The target is a bacterial H-NS histone family protein, possibly a single domain of it: MPLDELWKLHGEVITALASSMEAQKLELQKRLDELGVRFGGSPKDVPQPRPYPKVLPKFRNPESSAETWSGRGRQPHWVLLLLARGGSLDDCRIQ

The starting binder is a nanobody, numbered sequentially along its chain: QVQLQESGGGLVQPGGSLRLSCAASGTLIADYILGWYRQAPGKERELVASITSDGGPAYAESVEGRFTISRDNVKNTLYLQMNSLKPEDTAMYYCRDNNHSSWGQGTQVTVSS

Predicted starting complex, target first:
């Protein structure tokens, strides 16, 4: 297969993948609407989904017991310092 | 215990790109906090990038904007996309399970004109 056709095929694959992901996103949004879950609104004729559980702290800074982290989302500066010094998060785990 | 295998290193000119892979086996890494580290000759090993289980990345200042850490939990694999490479990026690159302190064997990246 010529190189030019390989590049064209690569572009077509990327385009098809992007379209497939957008179609899946739209289908998930449709299913959420059918279940009565909306940003900014709550349909009255279906049960409300459960609230997500509270995210609890999972790790504690050994050098400052007031600093904790859930292990999710953005990494706190104390975590990045710990990791930069070769520390391991299992050593900081809250029971 | 997780076993980690790096690949994708090599020789590249300044301004070039490489994509490192770290394949994990022995356990699923979906809940792990993972990182890339590097060690240049005569220097201490340094953190390059770290990623949480839900995909939250963090980067060293020296690589911010040029490197992208990502993960594919289906393939049980960690990635580092390195763009705009500089001679200062020359090092052995290691992936690490930051929960249990398991290390890969490393892959060499050399940036030279």
């Amino acid at each position: 297969m010529p190189l030019d056709e390989l590049w064209k095929l690569h572009g077509e694959v990327i385009t098809a993948l992007a379209s497939s992901m957008e179609a899946q996103k739209l289908e998930l949004q449709k299913r959420l609407d059918e279940l009565g879950v909306r940003f900014g609104g709550s349909p009255k004729d279906v049960p409300q989904p459960r609230p997500y559980p509270k995210v609890l702290p999972k790790f504690r800074n050994p050098e400052s017991s007031a600093e904790t982290w859930s292990g999710r989302g953005r990494q706190p500066h104390w975590v990045l310092l710990l990791l930069a010094r070769g520390g391991s998060l299992d050593d900081c785990r809250i029971q | 215990q997780v076993q980690l295998q790096e690949s994708g290193g090599g020789l590249v000119q300044p301004g070039g790109s490489l994509r490192l892979s770290c394949a994990a086996s022995g356990t699923l890494i979906a809940d792990y906090i993972l990182g890339w580290y590097r060690q240049a000759p005569g220097k201490e090993r340094e953190l390059v990038a770290s990623i949480t289980s839900d995909g939250g990345p963090a980067y060293a200042e020296s690589v911010e904007g040029r490197f992208t850490i990502s993960r594919d939990n289906v393939k049980n694999t960690l990635y580092l996309q390195m763009n705009s490479l500089k001679p200062e990026d020359t090092a052995m690159y290691y992936c690490r399970d930051n929960n249990h302190s398991s290390w890969g064997q490393g892959t060499q990246v050399t940036v030279s004109s």

Every structure and binding outcome here is a prediction from a modelled interface, not a measurement.

Do R96Y and H100R make the nanobody a weaker binder? In its CDR3, R96 hydrogen-bonds to the backbone of target G86 and G87, and H100 to target D90.

Yes, it is predicted to be far weaker, and cannot be placed reliably on the target. Tyrosine probably cannot reproduce arginine's bonds, though either edit could be responsible. The starting design remains the reference, the best so far.

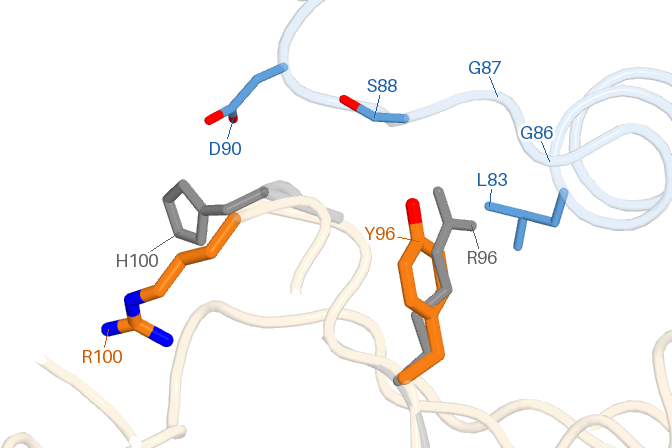
R96Y and H100R overlaid on the earlier pose near target G86, G87 and D90, with old side chains gray, new ones orange and target residues blue. These views use one predicted model apiece and draw its polar contacts as dashes; the text goes by what most predictions agree on, which may be fewer bonds.

Consider S50Y, I51F, R96K and N98S: do they raise, lower or preserve binding? In CDR2, S50 hydrogen-bonds to target Q75, which I51 only grazes. R96 holds the target's glycine pair, while N98 rests on target L83 and pairs backbones with L89.

They lower predicted binding sharply, leaving no dependable pose. Tyrosine may crowd Q75, and lysine keeps arginine's charge without its branched hydrogen-bonding tip.

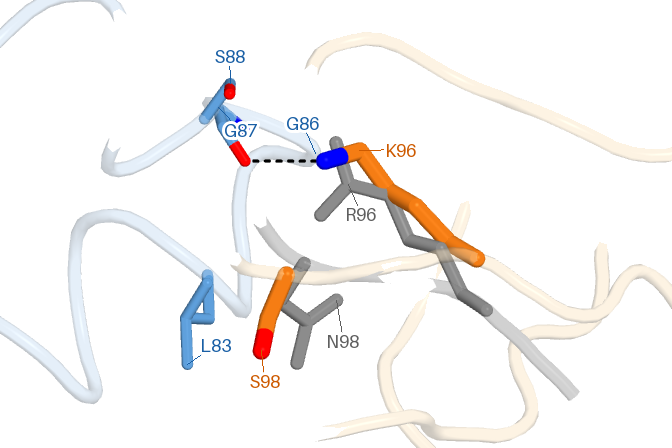
N98S and R96K beside target L83, G86 and G87.

Does a variant with I51M, T52I, N99W and S101L retain less affinity? T52 lies against target W69 and Q75, and N99 bonds with S88 and D90 through its backbone. I51 and S101 merely brush the target.

Yes, far less is predicted, and its placement is uncertain. Extra hydrophobic bulk may suit these largely polar surroundings poorly.

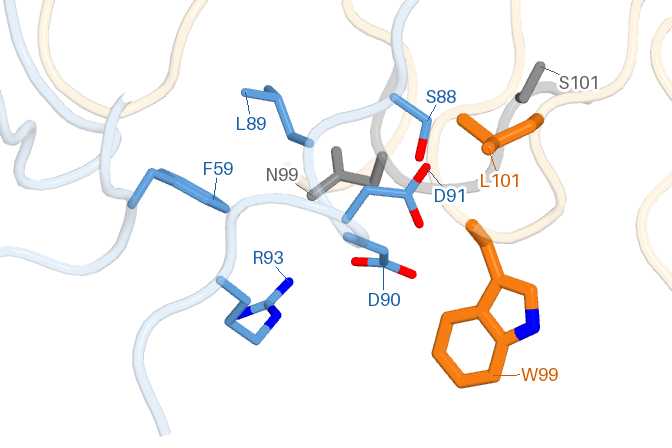
N99W and S101L overlaid on the earlier pose near target S88, L89 and D90.

Do S50T, A58M, R96N and S101N sacrifice binding strength? S50 bonds to target Q75, A58 in CDR2 meets helical L80, R96 reaches the glycine pair, and S101 skims S88.

Yes, the predicted loss is large, with no credible complex. Asparagine may be too short to replace R96, and methionine too large beside L80.

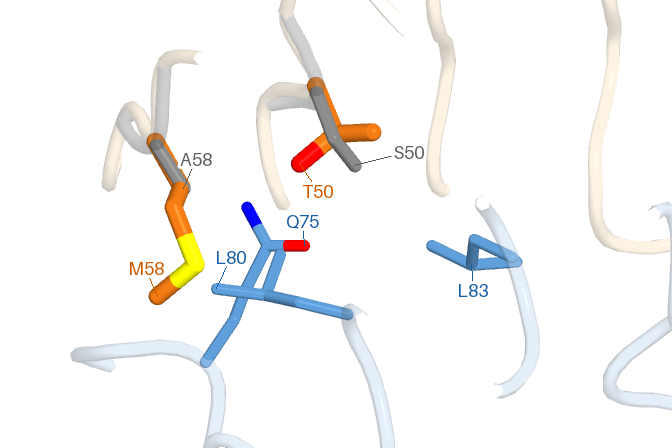
S50T and A58M overlaid on the earlier pose near target Q75, L80 and L83.

Is a variant with T52K and S53E tighter or looser than the reference? T52 touches target W69 and Q75, while S53 hardly reaches G71.

Much looser, by prediction, and its position is unresolved. Long, charged side chains may fit badly against this target loop, where lysine could also be repelled by R72 and R74.

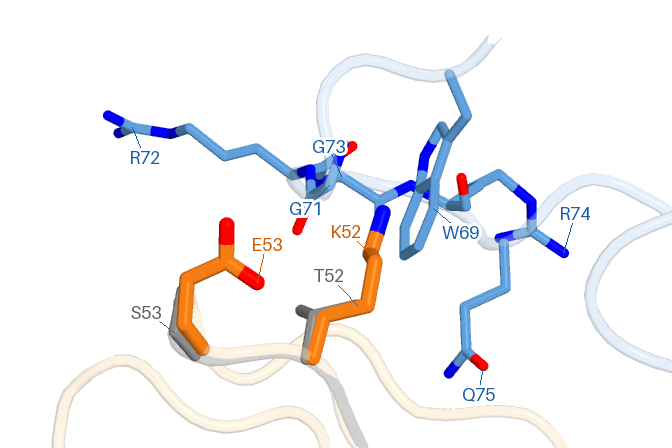
T52K and S53E overlaid on the earlier pose along the target's W69–Q75 loop.

Which way does affinity move with G56N and N99T? G56 in CDR2 makes a backbone bond to target Q75, and N99 makes backbone bonds to S88 and D90.

Upward, in the model, and both edits enter the reference. N56 keeps the Q75 bond and adds packing on target G73, a plausible gain where glycine offered no side chain. T99 keeps only the D90 bond, and H100 now rests against D90 instead of bonding to it. Neither edit is tested alone.

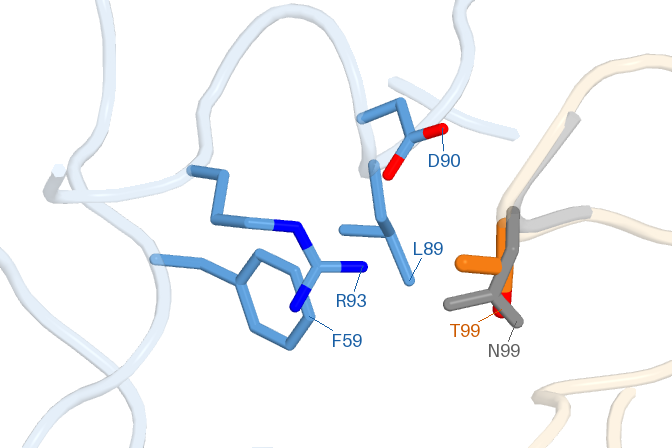
N99T beside target L89, D90 and R93.

Do R96Y and N98T weaken this new reference? R96 bonds to target G86 and G87, while N98 contacts L83 and the backbone of L89.

Yes, greatly, according to the prediction, which finds no trustworthy pose. Losing arginine is again a suspect, although branched threonine might also disturb the backbone pairing.

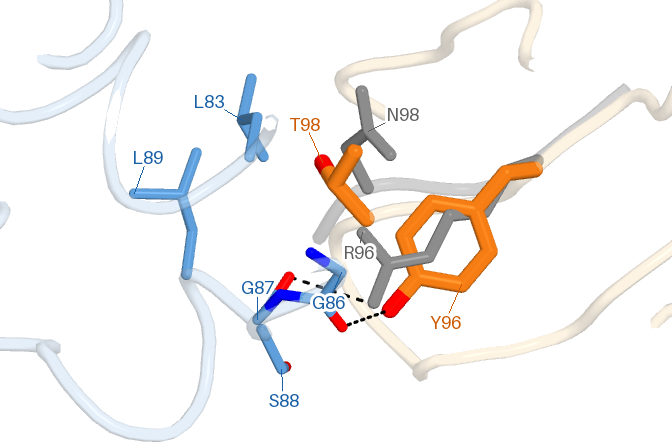
N98T and R96Y near target L83, G86, G87 and L89.

Consider A30D, I33F, N98Q and S101G: what happens to binding? In CDR1, A30 has no lasting contact and I33 lies on target W69 and L89. N98 meets L83 and L89, and S101 grazes S88.

Predicted binding is roughly preserved, so the reference stands. F33 additionally reaches target F59 and G71, Q98 keeps asparagine's contacts, and R96 settles against G86. However, S50 loses its backbone bond, and D54 and H100 lose packing on target R72 and D90. Gains and losses may cancel.

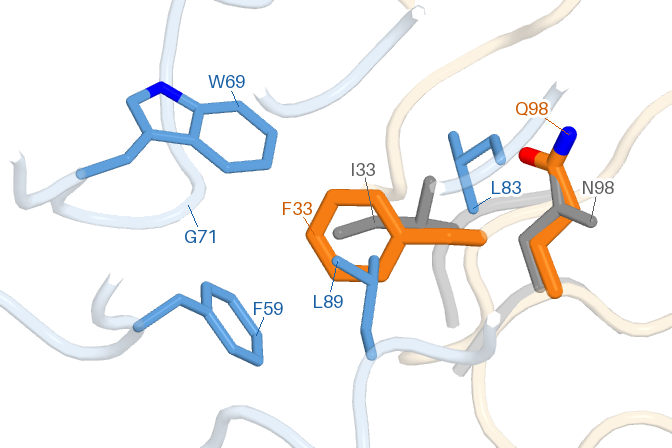
I33F and N98Q among target F59, W69, L83 and L89.

Does the variant with I33L and S101G retain less affinity? I33 sits against target W69 and L89, and S101 is at the fringe of S88.

No, it is predicted to hold more, and becomes the reference. L33 trades W69 for target L83 while keeping L89. T99 gains a backbone bond with L89, and H100 recovers its bond to D90. Leucine may fit the target's two leucines better, while glycine, still hardly in contact, may let CDR3 settle.

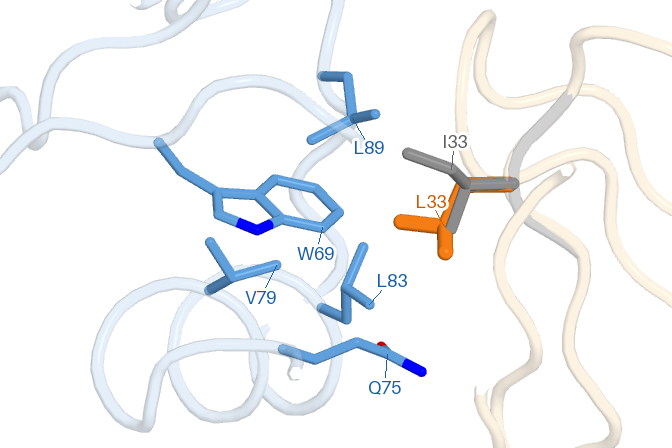
I33L near target W69, L83 and L89, with the old binder overlaid on the new pose.

Do D54E and N98K sacrifice strength? D54 in CDR2 leans on target R72 and bonds to the backbone of G73. N98 lies on L83 and pairs with L89.

Yes, a great deal in the model, and no convincing pose emerges. Glutamate may overshoot the G73 bond, or lysine may bring an unpartnered charge against hydrophobic L83.

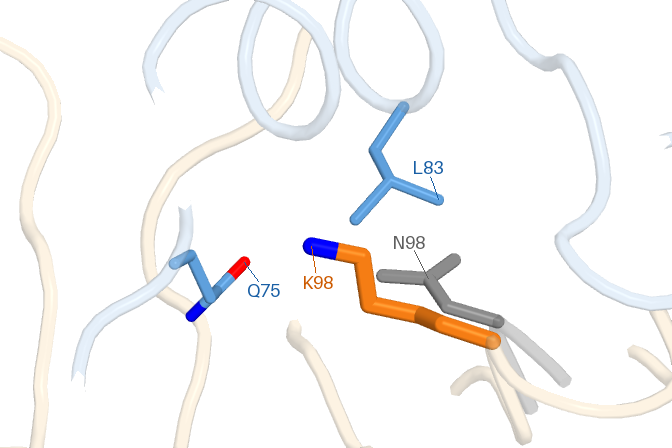
N98K beside target Q75 and L83.

Is the variant with N98M and H100R tighter or looser? N98 contacts target L83 and L89, while H100 both touches and hydrogen-bonds to D90.

Looser, as computed. M98 preserves the old contacts and T99 adds packing on target L89, but R100 only skims S88 and D90. The lost bond is the likelier cause, suggesting that an opposite charge cannot substitute for histidine's fit.

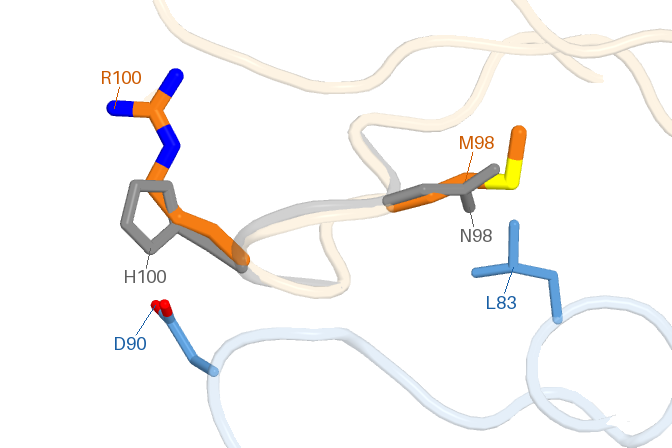
N98M and H100R near target L83 and D90, with the old binder overlaid on the new pose.

Where does affinity go with I51Q and T52N? I51 brushes target Q75, and T52 rests on W69 and Q75.

Predicted affinity stays about level, and neither edit is kept. N52 retains W69 and bonds to the backbone of target G71 and G73. L33 picks up Q75, but D54 loses R72. The new bonds may simply offset lost packing, and a small polar residue seems acceptable at 52.

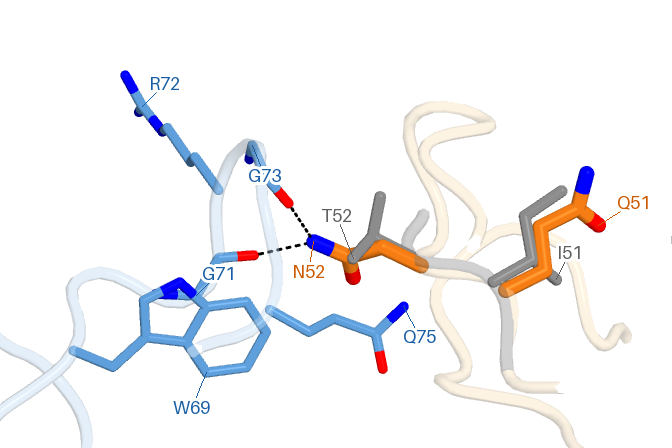
T52N and I51Q beside target W69, G71, G73 and Q75.

Do L33N, S50D, N56L and N98S make a weaker binder? L33 covers target L83 and L89, S50 and N56 bond to Q75, N56 also touches G73, and N98 meets L83 and L89.

Yes, weaker in the prediction. N33 gives up L83, although D50 now touches it and S98 keeps its contacts. L56 gains target R74, but positions 50 and 56 both lose backbone bonds to Q75. T52 also leaves W69, and D54 leaves R72 and G73. A loosened CDR2 and a polar residue facing the leucines could both contribute.

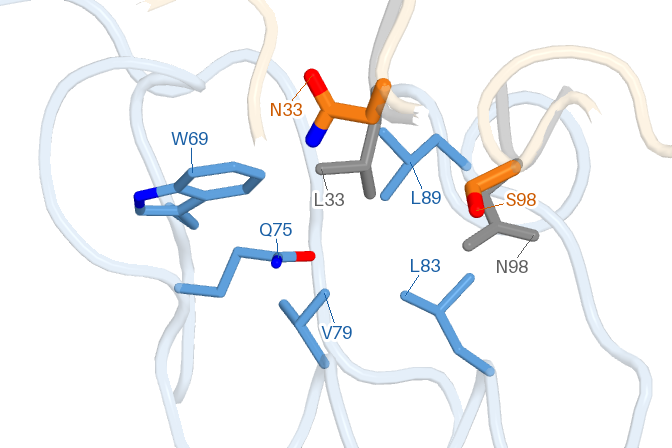
L33N and N98S near target L83 and L89.

Consider L33N, S50K, R96Y and T99N: does binding rise, fall or hold? L33 meets the target's leucine pair, S50 bonds to Q75, R96 to the glycine pair, and T99 to the backbone of L89 and D90.

It falls steeply in the model, with no reliable placement. N99 was tolerated in the starting design, so suspicion rests more on the other three edits.

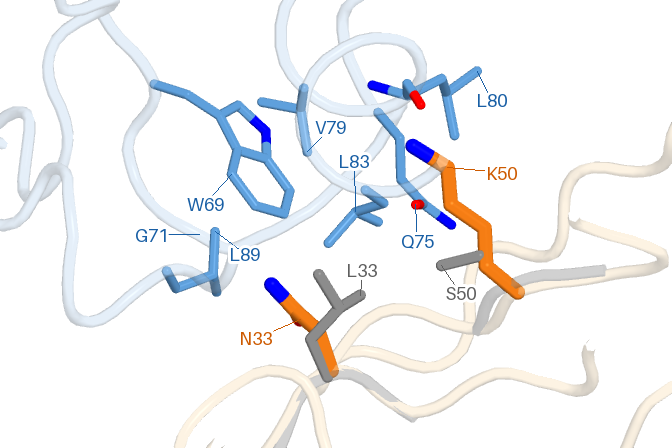
L33N and S50K overlaid on the earlier pose near target Q75, L83 and L89.

Does a variant with L33I, N56G, R96N and T99S retain less affinity? L33 touches target L83 and L89, N56 meets G73 and Q75, R96 holds G86 and G87, and T99 pairs with L89 and D90.

Yes, far less is expected, and the pose is in doubt. I33 and G56 both allowed a pose in earlier rounds, which points toward R96N without clearing T99S.

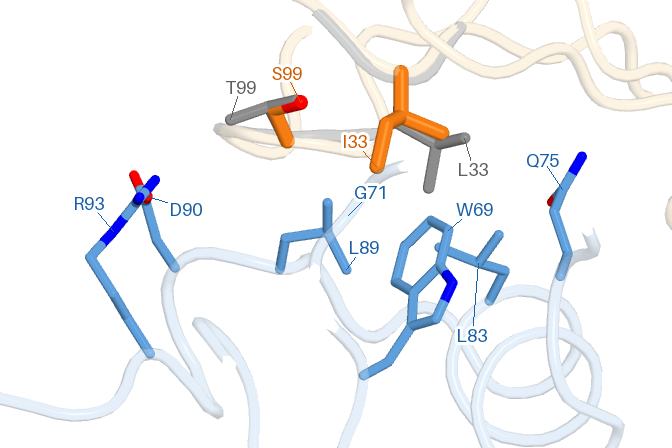
L33I and T99S overlaid on the earlier pose near target L83, L89 and D90.

Do L28P, Y32L, G55L and P57A sacrifice strength? L28 and Y32 in CDR1 and G55 in CDR2 make no sustained target contact, and P57 only grazes Q75.

No, predicted strength improves, and all four are kept. None gains a contact of its own, though N56 now also packs on target R74. The contacts explain little here; a shift in loop shape is one possibility.

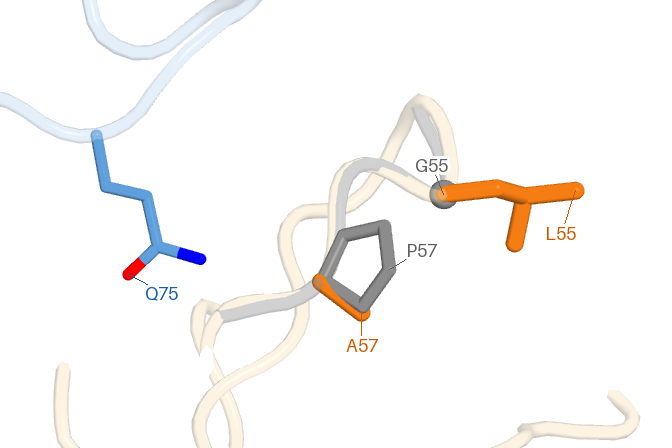
P57A and G55L near target Q75.

This variant is the best overall, predicted to bind far better than the start through a confidently modelled interface. It carries L28P, Y32L, I33L, G55L, G56N, P57A, N99T and S101G: QVQLQESGGGLVQPGGSLRLSCAASGTPIADLLLGWYRQAPGKERELVASITSDLNAAYAESVEGRFTISRDNVKNTLYLQMNSLKPEDTAMYYCRDNTHGSWGQGTQVTVSS

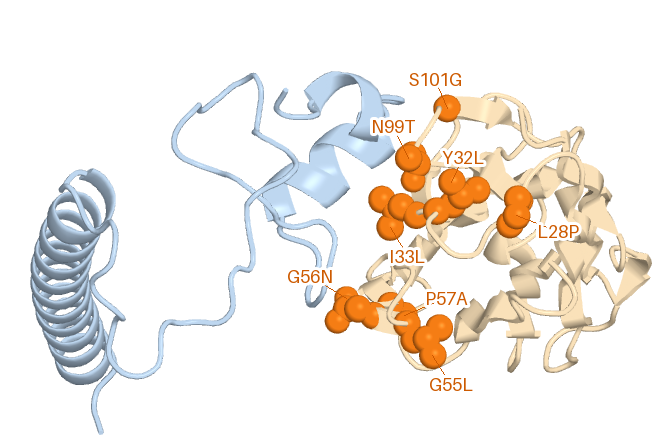
The final complex, with the target pale blue, the binder pale orange and changed side chains as orange spheres.

What does this target want from a binder? The predictions favor a hydrophobic residue at binder position 33, with leucine against target L83 and L89 in the best design. Framework Y37 and L47, never varied, meet target L83 and A84, and small A58 meets L80.

Along the target's W69–Q75 loop, they favor compact polar side chains: binder S50, threonine or asparagine at 52, D54 and N56.

In CDR3, they favor R96 for the backbone of target G86 and G87, asparagine or perhaps glutamine at 98, T99 pairing backbones with target L89 and D90, and H100 for D90. Every variant replacing R96 loses its dependable pose, although that edit is never made alone.

With the same caution about combined edits, the predictions argue against arginine at 100, a polar residue at 33, bulky residues at 50, and lysine at 52 or 98.